The site on this DUF1579 domain-containing protein from Verrucomicrobiota posed a problem of mixed chemistry. Its strands placed leucine and methionine among arginines, while the neighbouring loops were rich in aspartate and other polar residues. A binder had to cover the nonpolar surface without leaving the charged and polar groups around it short of partners.

Target sequence: MKKILTIFAVLNLAIIPQSQASLADKIAEAEAEWIVGIWEGDIDGNKVILTYWWAIKDHVLASHFKSNDTETYSLISLNAETDEVEQTGYDNKGRKQTGSWGPKDDMPMLTLTRKDDSGNTNSMGVAFRRIDQNNIELQIYRVDADGTVADFSEFSMEMKRAKGKKI

Starting nanobody (VHH) sequence: EVQLVESGGGVVQPGGSLRLSCAASGSTFSNSLMAWYRQAPGKQRELVALINFLENTISADSVKGRFTISRVNAKDTVYLQMNSLRPEDTALYYCYMLSLDPSSAADYWGQGTLVTVSS

The predicted pose of the binder on its target:
Amino acid sequence: MKKILTIFAVLNLAIIPQSQASLADKIAEAEAEWIVGIWEGDIDGNKVILTYWWAIKDHVLASHFKSNDTETYSLISLNAETDEVEQTGYDNKGRKQTGSWGPKDDMPMLTLTRKDDSGNTNSMGVAFRRIDQNNIELQIYRVDADGTVADFSEFSMEMKRAKGKKI
Amino acid sequence: EVQLVESGGGVVQPGGSLRLSCAASGSTFSNSLMAWYRQAPGKQRELVALINFLENTISADSVKGRFTISRVNAKDTVYLQMNSLRPEDTALYYCYMLSLDPSSAADYWGQGTLVTVSS
Repeated sequence: MKKILTIFAVLNLAIIPQSQASLADKIAEAEAEWIVGIWEGDIDGNKVILTYWWAIKDHVLASHFKSNDTETYSLISLNAETDEVEQTGYDNKGRKQTGSWGPKDDMPMLTLTRKDDSGNTNSMGVAFRRIDQNNIELQIYRVDADGTVADFSEFSMEMKRAKGKKI
Repeated sequence: EVQLVESGGGVVQPGGSLRLSCAASGSTFSNSLMAWYRQAPGKQRELVALINFLENTISADSVKGRFTISRVNAKDTVYLQMNSLRPEDTALYYCYMLSLDPSSAADYWGQGTLVTVSS
């Protein structure tokens, strides 16, 4: 009786609002809020930095990838018409990069895509495995032209949360 | 099956330049990560530079500003332009390909090309 009344009271008090899902809601549903911050990693002795932050609270996440040669800035947003989390960015030579976010098992995964000069779609998946609060593993997956993700990653690297840095 | 054929190695004096080439036979080059590795005698193999299908690059700190990796997809070829060469750059240089095309194996290694920098 008491638990049933409590459930009823909560439902009635909430008066289920018809609100549009935000990017923050999608990230929370995926339990991926930990992605925000500064991540430092290493590719065979070569430092890389990947940073995620809110450019517009709850609606637009920004990212910055930096190596000694390469720099890319991207924006991430929810496309309300398709319900897809989309990413668009530009590198340090002005070249456009596009991708989308989705799950690979329990990991958030970015699929980057580009058409080549023959019109073929080239794709790569970047999945984020949380090890703990301060440690993640990036995993690179093959993705076919139909969007099917391979079962096993081809390459991985660990990244560690950095302190105090801002873009 | 992909085969990687390196060329352009040789003997050069300190301060000189060389351009390494790696031609990939078979399909899939445009959807790949390409890299140059090197191994000096008695040392571990190390990454020199890599380039992905988006043409973004990473170079080792020891070669930054001196070596430039590039690719020409129409020729199925990756290059390493090596300037201001030093004796410590002496090594066997290997081409590496990570194919992201599901129709081929994941990775491939070339046989290597020797670069010798001596006065």

All structures and outcomes here were computed, with each verdict resting on a score for the predicted interface and none on an experiment. Residues are numbered sequentially along each chain, without an antibody numbering scheme. Each design was made from the best one so far, called the parent.

## Design 1: T57S

T57S, in CDR2, left the score essentially unchanged, and the parent was kept. The binder's Thr57 had hydrogen-bonded through its backbone to target Ser67 and Thr70, and through its side chain to Asp69. Serine kept those bonds but lost the packing against Asp69, and framework bonds to target Asn46 and Asn68 also disappeared. The threonine methyl group appeared dispensable.

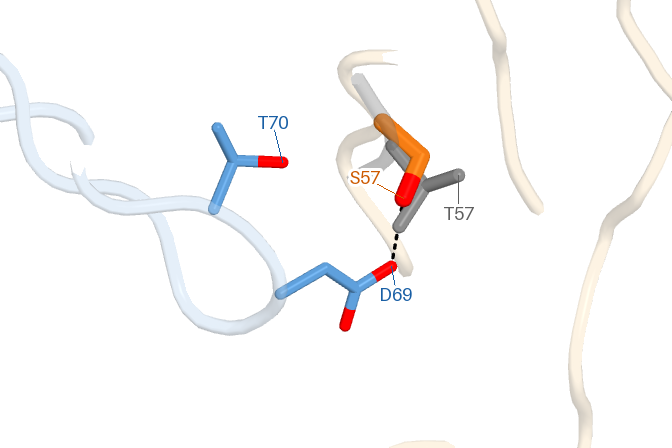
T57S beside target Asp69 and Thr70, with the old side chain in gray, the new one in orange and target residues in blue. Each close-up shows one of several predicted models, with close polar atoms joined by dashes; the text follows the consensus of the predictions, so the two can differ.

## Design 2: L54E

With L54E in CDR2, predicted binding was far weaker, and the substitution was dropped. Leu54 had rested against target Gln97, Leu112 and Arg114, with a bond from its backbone to Arg114. The variant could not be placed reliably on the target. A nearby arginine might seem to invite glutamate, but the cost of burying a carboxylate against Leu112 probably outweighed any attraction.

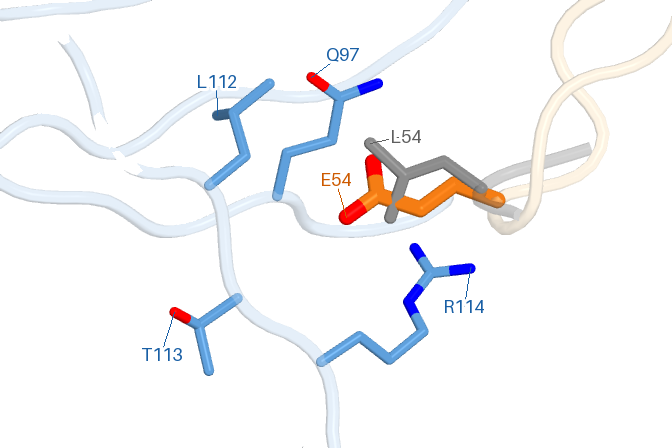
L54E laid onto the parent's pose, with target Gln97, Leu112, Thr113 and Arg114.

## Design 3: D101W

The CDR3 substitution D101W was far inferior by the score and was discarded. Asp101 had bonded to target Arg142 through its backbone, which tryptophan could in principle also do, yet no dependable binding mode emerged. Either the lost negative charge near that arginine or the bulk of the indole may have unsettled the loop.

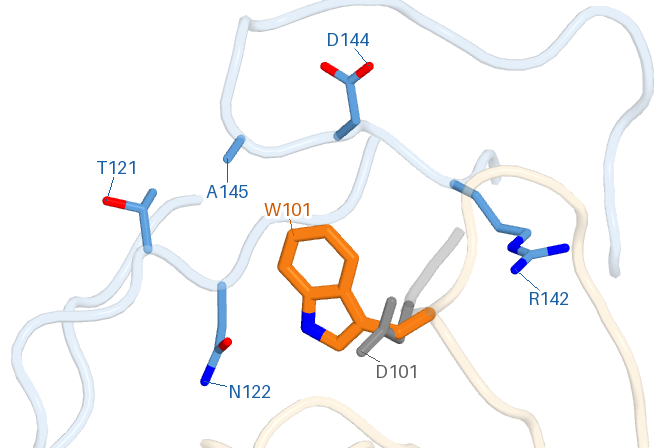
D101W superimposed on the parent's pose, near target Asn122, Arg142 and Asp144.

## Design 4: L54N

L54N made predicted binding much weaker, so leucine stayed. The model found no convincing complex to replace the one in which Leu54 met target Gln97, Leu112 and Arg114. Asparagine is neutral and close to leucine in size, so charge alone could not explain both results at this position. The likelier common cause was the loss of nonpolar surface.

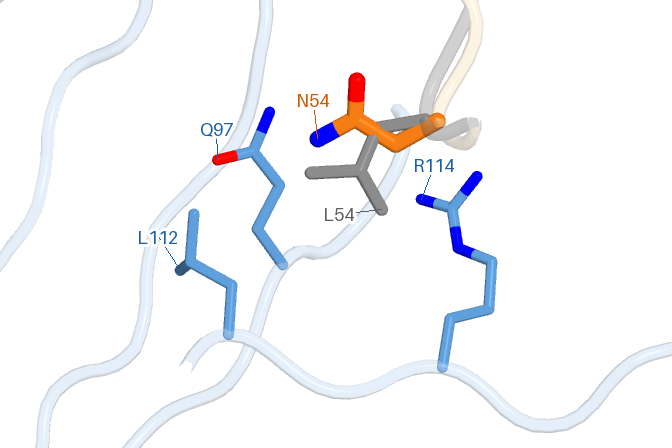
L54N overlaid on the parent's pose, among target Gln97, Leu112 and Arg114.

## Design 5: S99D

S99D, in CDR3, was superior by the score and became the parent. Ser99 had only grazed target Arg142, whereas Asp99 bonded to it through its backbone. Elsewhere, a backbone bond to target Asn46 passed from binder Ala60 to Asp61, and CDR2 lost some packing on target Asn46 and Asp69. No salt bridge appeared at position 99, so the carboxylate may have helped by shaping the loop or by attracting the arginine from a distance.

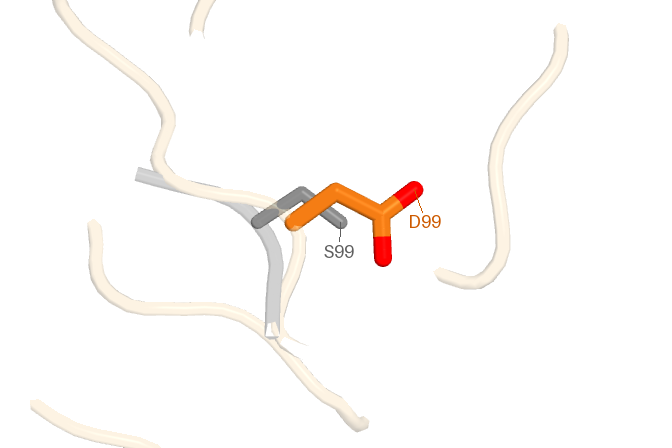
S99D, with no target residue near enough to be drawn.

## Design 6: S30D, N56D and D101S

Together, S30D in CDR1, N56D in CDR2 and D101S in CDR3 scored far below the parent, and none was kept. Ser30 had hydrogen-bonded to target Asp116 and Asn122. Asn56 had touched target Thr70 and bonded to Asp91 and Gln97, while the binder's Asp101 backbone had engaged target Arg142. The variant had no trustworthy pose. Both new aspartates replaced partners of target carboxylates, making repulsion plausible, but no single substitution could be blamed.

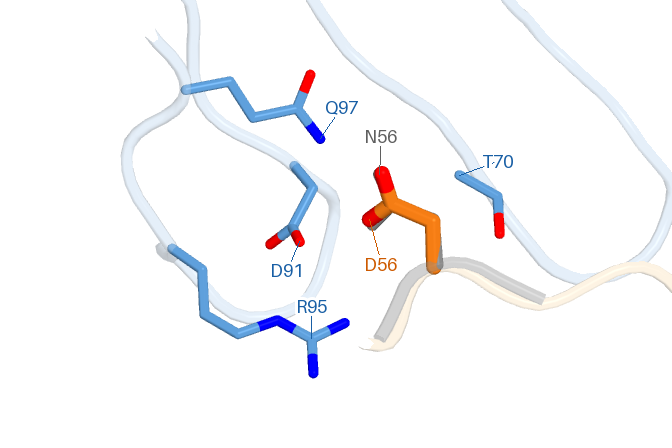
N56D laid onto the parent's pose, with target Thr70, Asp91, Arg95 and Gln97.

## Design 7: N31V, L54V and I58Y

Predicted binding fell steeply with N31V in CDR1 plus L54V and I58Y in CDR2, and the parent stood. Asn31 had lain against target Asn122, Leu54 against the target's Leu112 patch, and Ile58 against target Ser67. The new complex was too uncertain to read. Valine may have been too short at position 54, or tyrosine too large at 58, though neither effect could be separated from the change at 31.

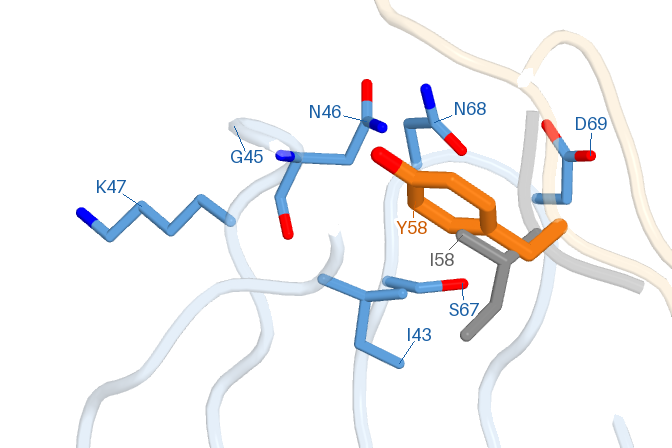
I58Y superimposed on the parent's pose, near target Ile43, Asn46, Ser67 and Asn68.

## Design 8: D99S, L100I and S104A

The CDR3 combination D99S, L100I and S104A proved far inferior by the score and was set aside. The backbones of Asp99 and Ser104 had both bonded to target Arg142, and the binder's Leu100 had contacted target Met124. No reliable placement remained. Reverting position 99 undid an earlier gain, while a β-branched isoleucine and a missing hydroxyl could each have disturbed the loop further.

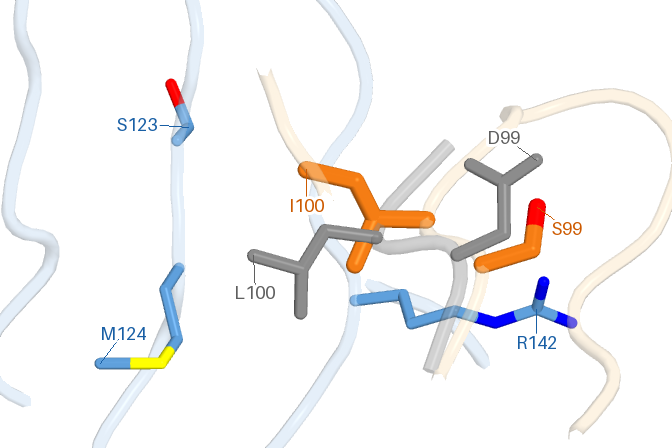
L100I and D99S overlaid on the parent's pose, with target Ser123, Met124 and Arg142.

## Design 9: S59Y

S59Y, in CDR2, gave much weaker predicted binding and was not carried forward. Ser59 had bonded through its backbone to target Asn68 and Asp69, and through its hydroxyl to Asp69. Tyrosine kept the Asn68 bond but merely leaned on Asp69, while binder Ile58 regained contact with target Asn46. Tyrosine also carries a hydroxyl, but apparently held it too far from the backbone to serve this loop.

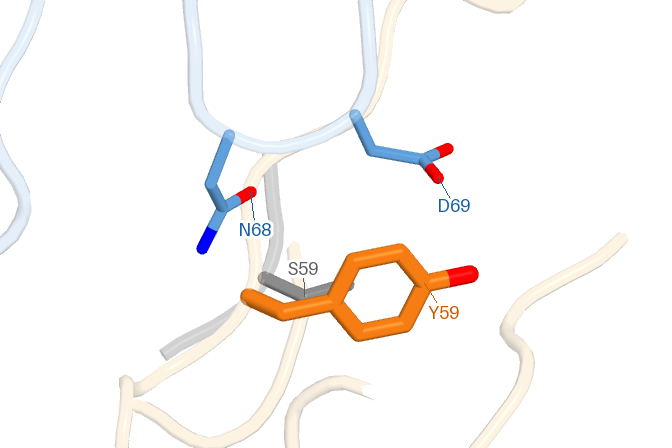
S59Y beside target Asn68 and Asp69.

## Design 10: I58V, D101N and A105E

Combining I58V in CDR2 with D101N and A105E in CDR3 was inferior by the score, leaving the parent in place. Val58 still touched target Ser67, and Asn101 kept the backbone bond to target Arg142. Glu105 added its own backbone bond to that arginine, which alanine had scarcely reached, while binder Asp61 lost its bond to target Asn46. These small exchanges did not clearly explain the decline.

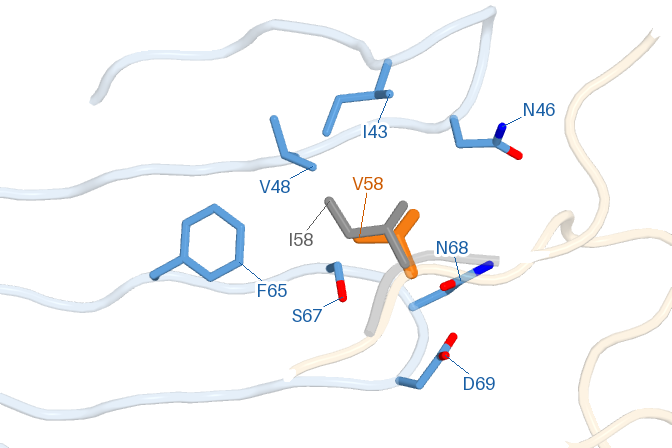
I58V among target Ile43, Asn46, Val48, Phe65 and Ser67.

## Design 11: T57S, I58V and A105D

Predicted binding was stronger with T57S, I58V and A105D, and all three passed into the new parent. Ser57 gave up threonine's bond to target Asp69 but bonded through its backbone to Ser67 as well as Thr70. Val58 contacted target Asn46, Val48 and Ser67, where isoleucine had met only Ser67. Asp105, like alanine, just brushed target Arg142. Binder Ser59 gained a backbone bond to target Asn46, while framework Asp61 and Lys64 lost bonds.

The smaller side chains may have let CDR2 settle more closely. However, T57S alone had been neutral and I58V had appeared in an inferior design, so the credit belonged to the combination.

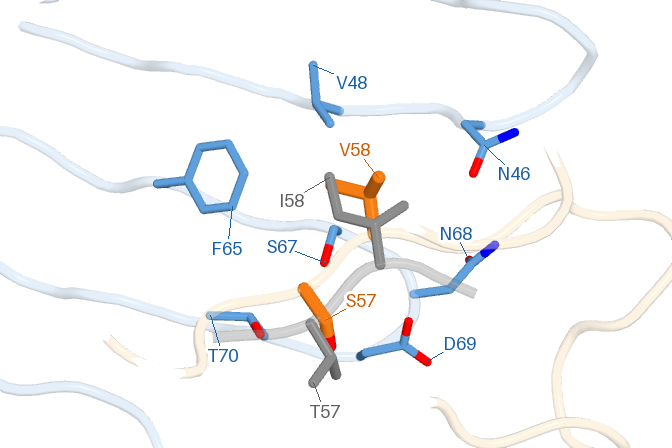
I58V and T57S with target Asn46, Val48, Ser67, Asp69 and Thr70.

## Design 12: N52D

N52D, in CDR2, was superior to the parent by the score and replaced it. Asn52 had made only glancing contact with target Met124, whereas Asp52 packed against it. Binder Ser57 gained a side-chain bond to target Thr70, while the Glu55 backbone lost its bond to target Arg95 and Asn56 its bond to target Asp91. Methionine is no natural partner for a carboxylate, so a small reseating of CDR2 seemed a likelier cause than direct attraction.

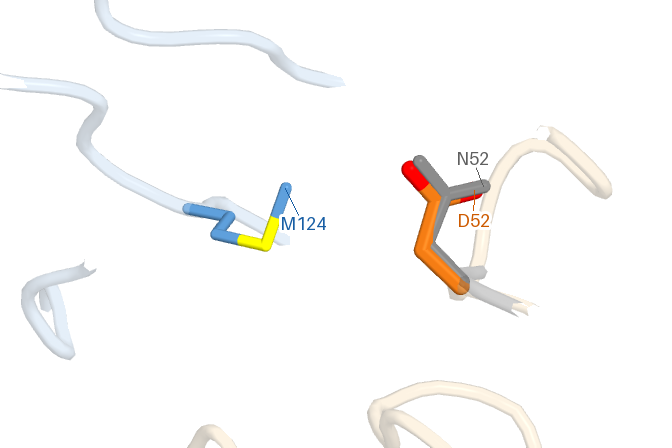
N52D beside target Met124.

## Design 13: P102S

The CDR3 substitution P102S sharply weakened predicted binding and was rejected. Pro102 had nestled against target Arg142, Val143 and Asp144, but serine hardly reached Arg142 and Ala150. Binder Leu47 also lost its hold on target Asn46, and Asp52 its contact with target Met124. New hydrogen bonds to target Asp44, Asp69 and Arg114 did not compensate. The proline ring probably supplied both a packing surface and a restraint on the loop.

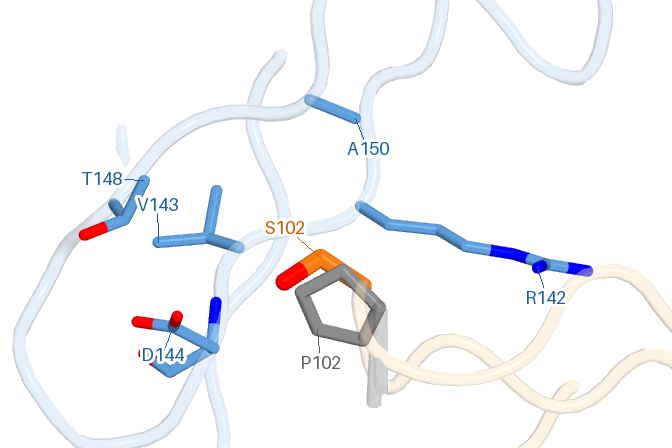
P102S with target Arg142, Val143, Asp144 and Ala150.

## Design 14: N56R, L98P and A106G

N56R in CDR2, with L98P and A106G in CDR3, was far inferior by the score and went no further. Arg56 still touched target Thr70 but lacked asparagine's bond to Gln97. Pro98 retained little of leucine's packing on target Glu154, and Gly106 lost alanine's faint contacts with target Arg142 and Glu154. The binder shifted, picking up other contacts but breaking the bonds from Ser30 to target Asp116 and Asn122. Proline restricts a backbone and glycine loosens it, so CDR3 may have changed shape, although the long arginine could also have contributed.

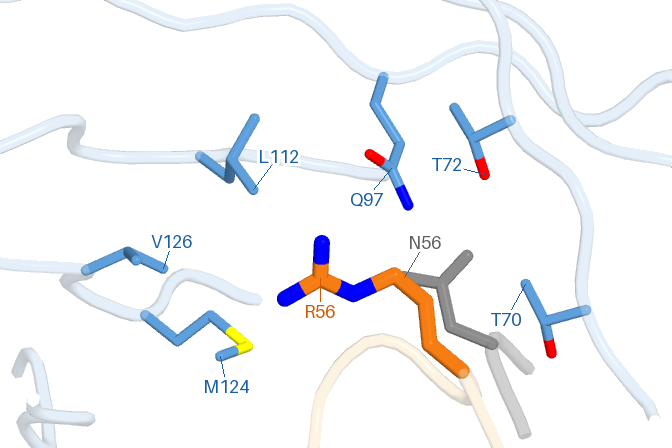
N56R among target Thr70, Thr72, Gln97, Leu112 and Met124.

## Design 15: T28S

T28S, in CDR1, made no appreciable difference to predicted binding, and the parent was retained. Neither threonine nor serine held a lasting contact with the target, so the missing methyl group presumably had little to affect.

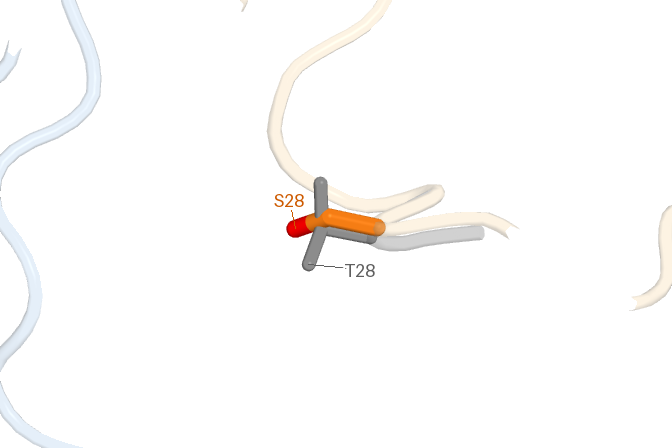
T28S, with no target residue close enough to be shown.

## The resulting nanobody

The best overall was design 12, which carried N52D, T57S, I58V, S99D and A105D. It was far superior to the starting nanobody by the score, and its interface was predicted with confidence.

Final sequence: EVQLVESGGGVVQPGGSLRLSCAASGSTFSNSLMAWYRQAPGKQRELVALIDFLENSVSADSVKGRFTISRVNAKDTVYLQMNSLRPEDTALYYCYMLDLDPSSDADYWGQGTLVTVSS

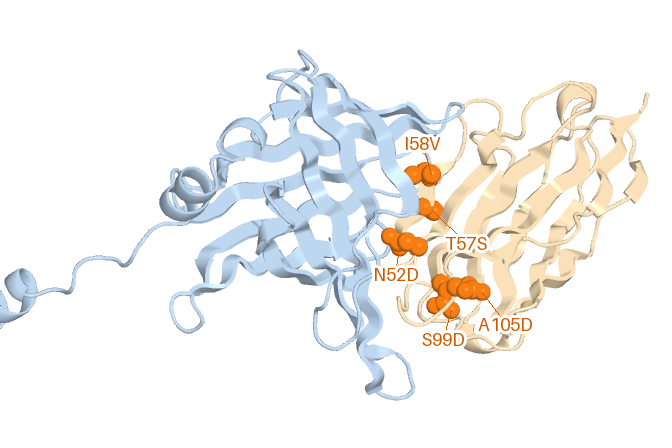
The whole final complex, with the target in pale blue, the binder in pale orange and the side chains that differ from the start as orange spheres.

## What this target wanted

The predictions favored a nonpolar centre in CDR2. Binder Phe53, which was never varied, covered target Leu112, Arg114 and Met124, and its neighbour at 54 did much better as leucine than as glutamate or asparagine. Around them, aspartate was preferred to asparagine at 52, Glu55 formed a salt bridge with target Arg95, and Asn56 bonded to target Gln97. Small side chains at 57 to 59 (serine, valine and serine) suited a stretch whose backbone bonded to target Asn46 and the loop from Ser67 to Thr70.

In CDR3, the favored arrangement was an acidic loop offering the backbones of Asp99, Asp101 and Ser104 to target Arg142, with Leu98, Leu100 and Pro102 providing packing. In CDR1, Ser30 bonded to target Asp116 and Asn122. The framework also took part, with Leu47 against target Ile43 and Asp61 paired with target Lys47, though neither was tested.

The clearest things to avoid, judged by single substitutions, were a polar residue at 54, a bulky aromatic at 59 or 101, and loss of the proline at 102. Less certainly, because they were tried only in combinations, the predictions disfavored carboxylates at 30 and 56, which faced target aspartates, and new proline or glycine residues near the base of CDR3.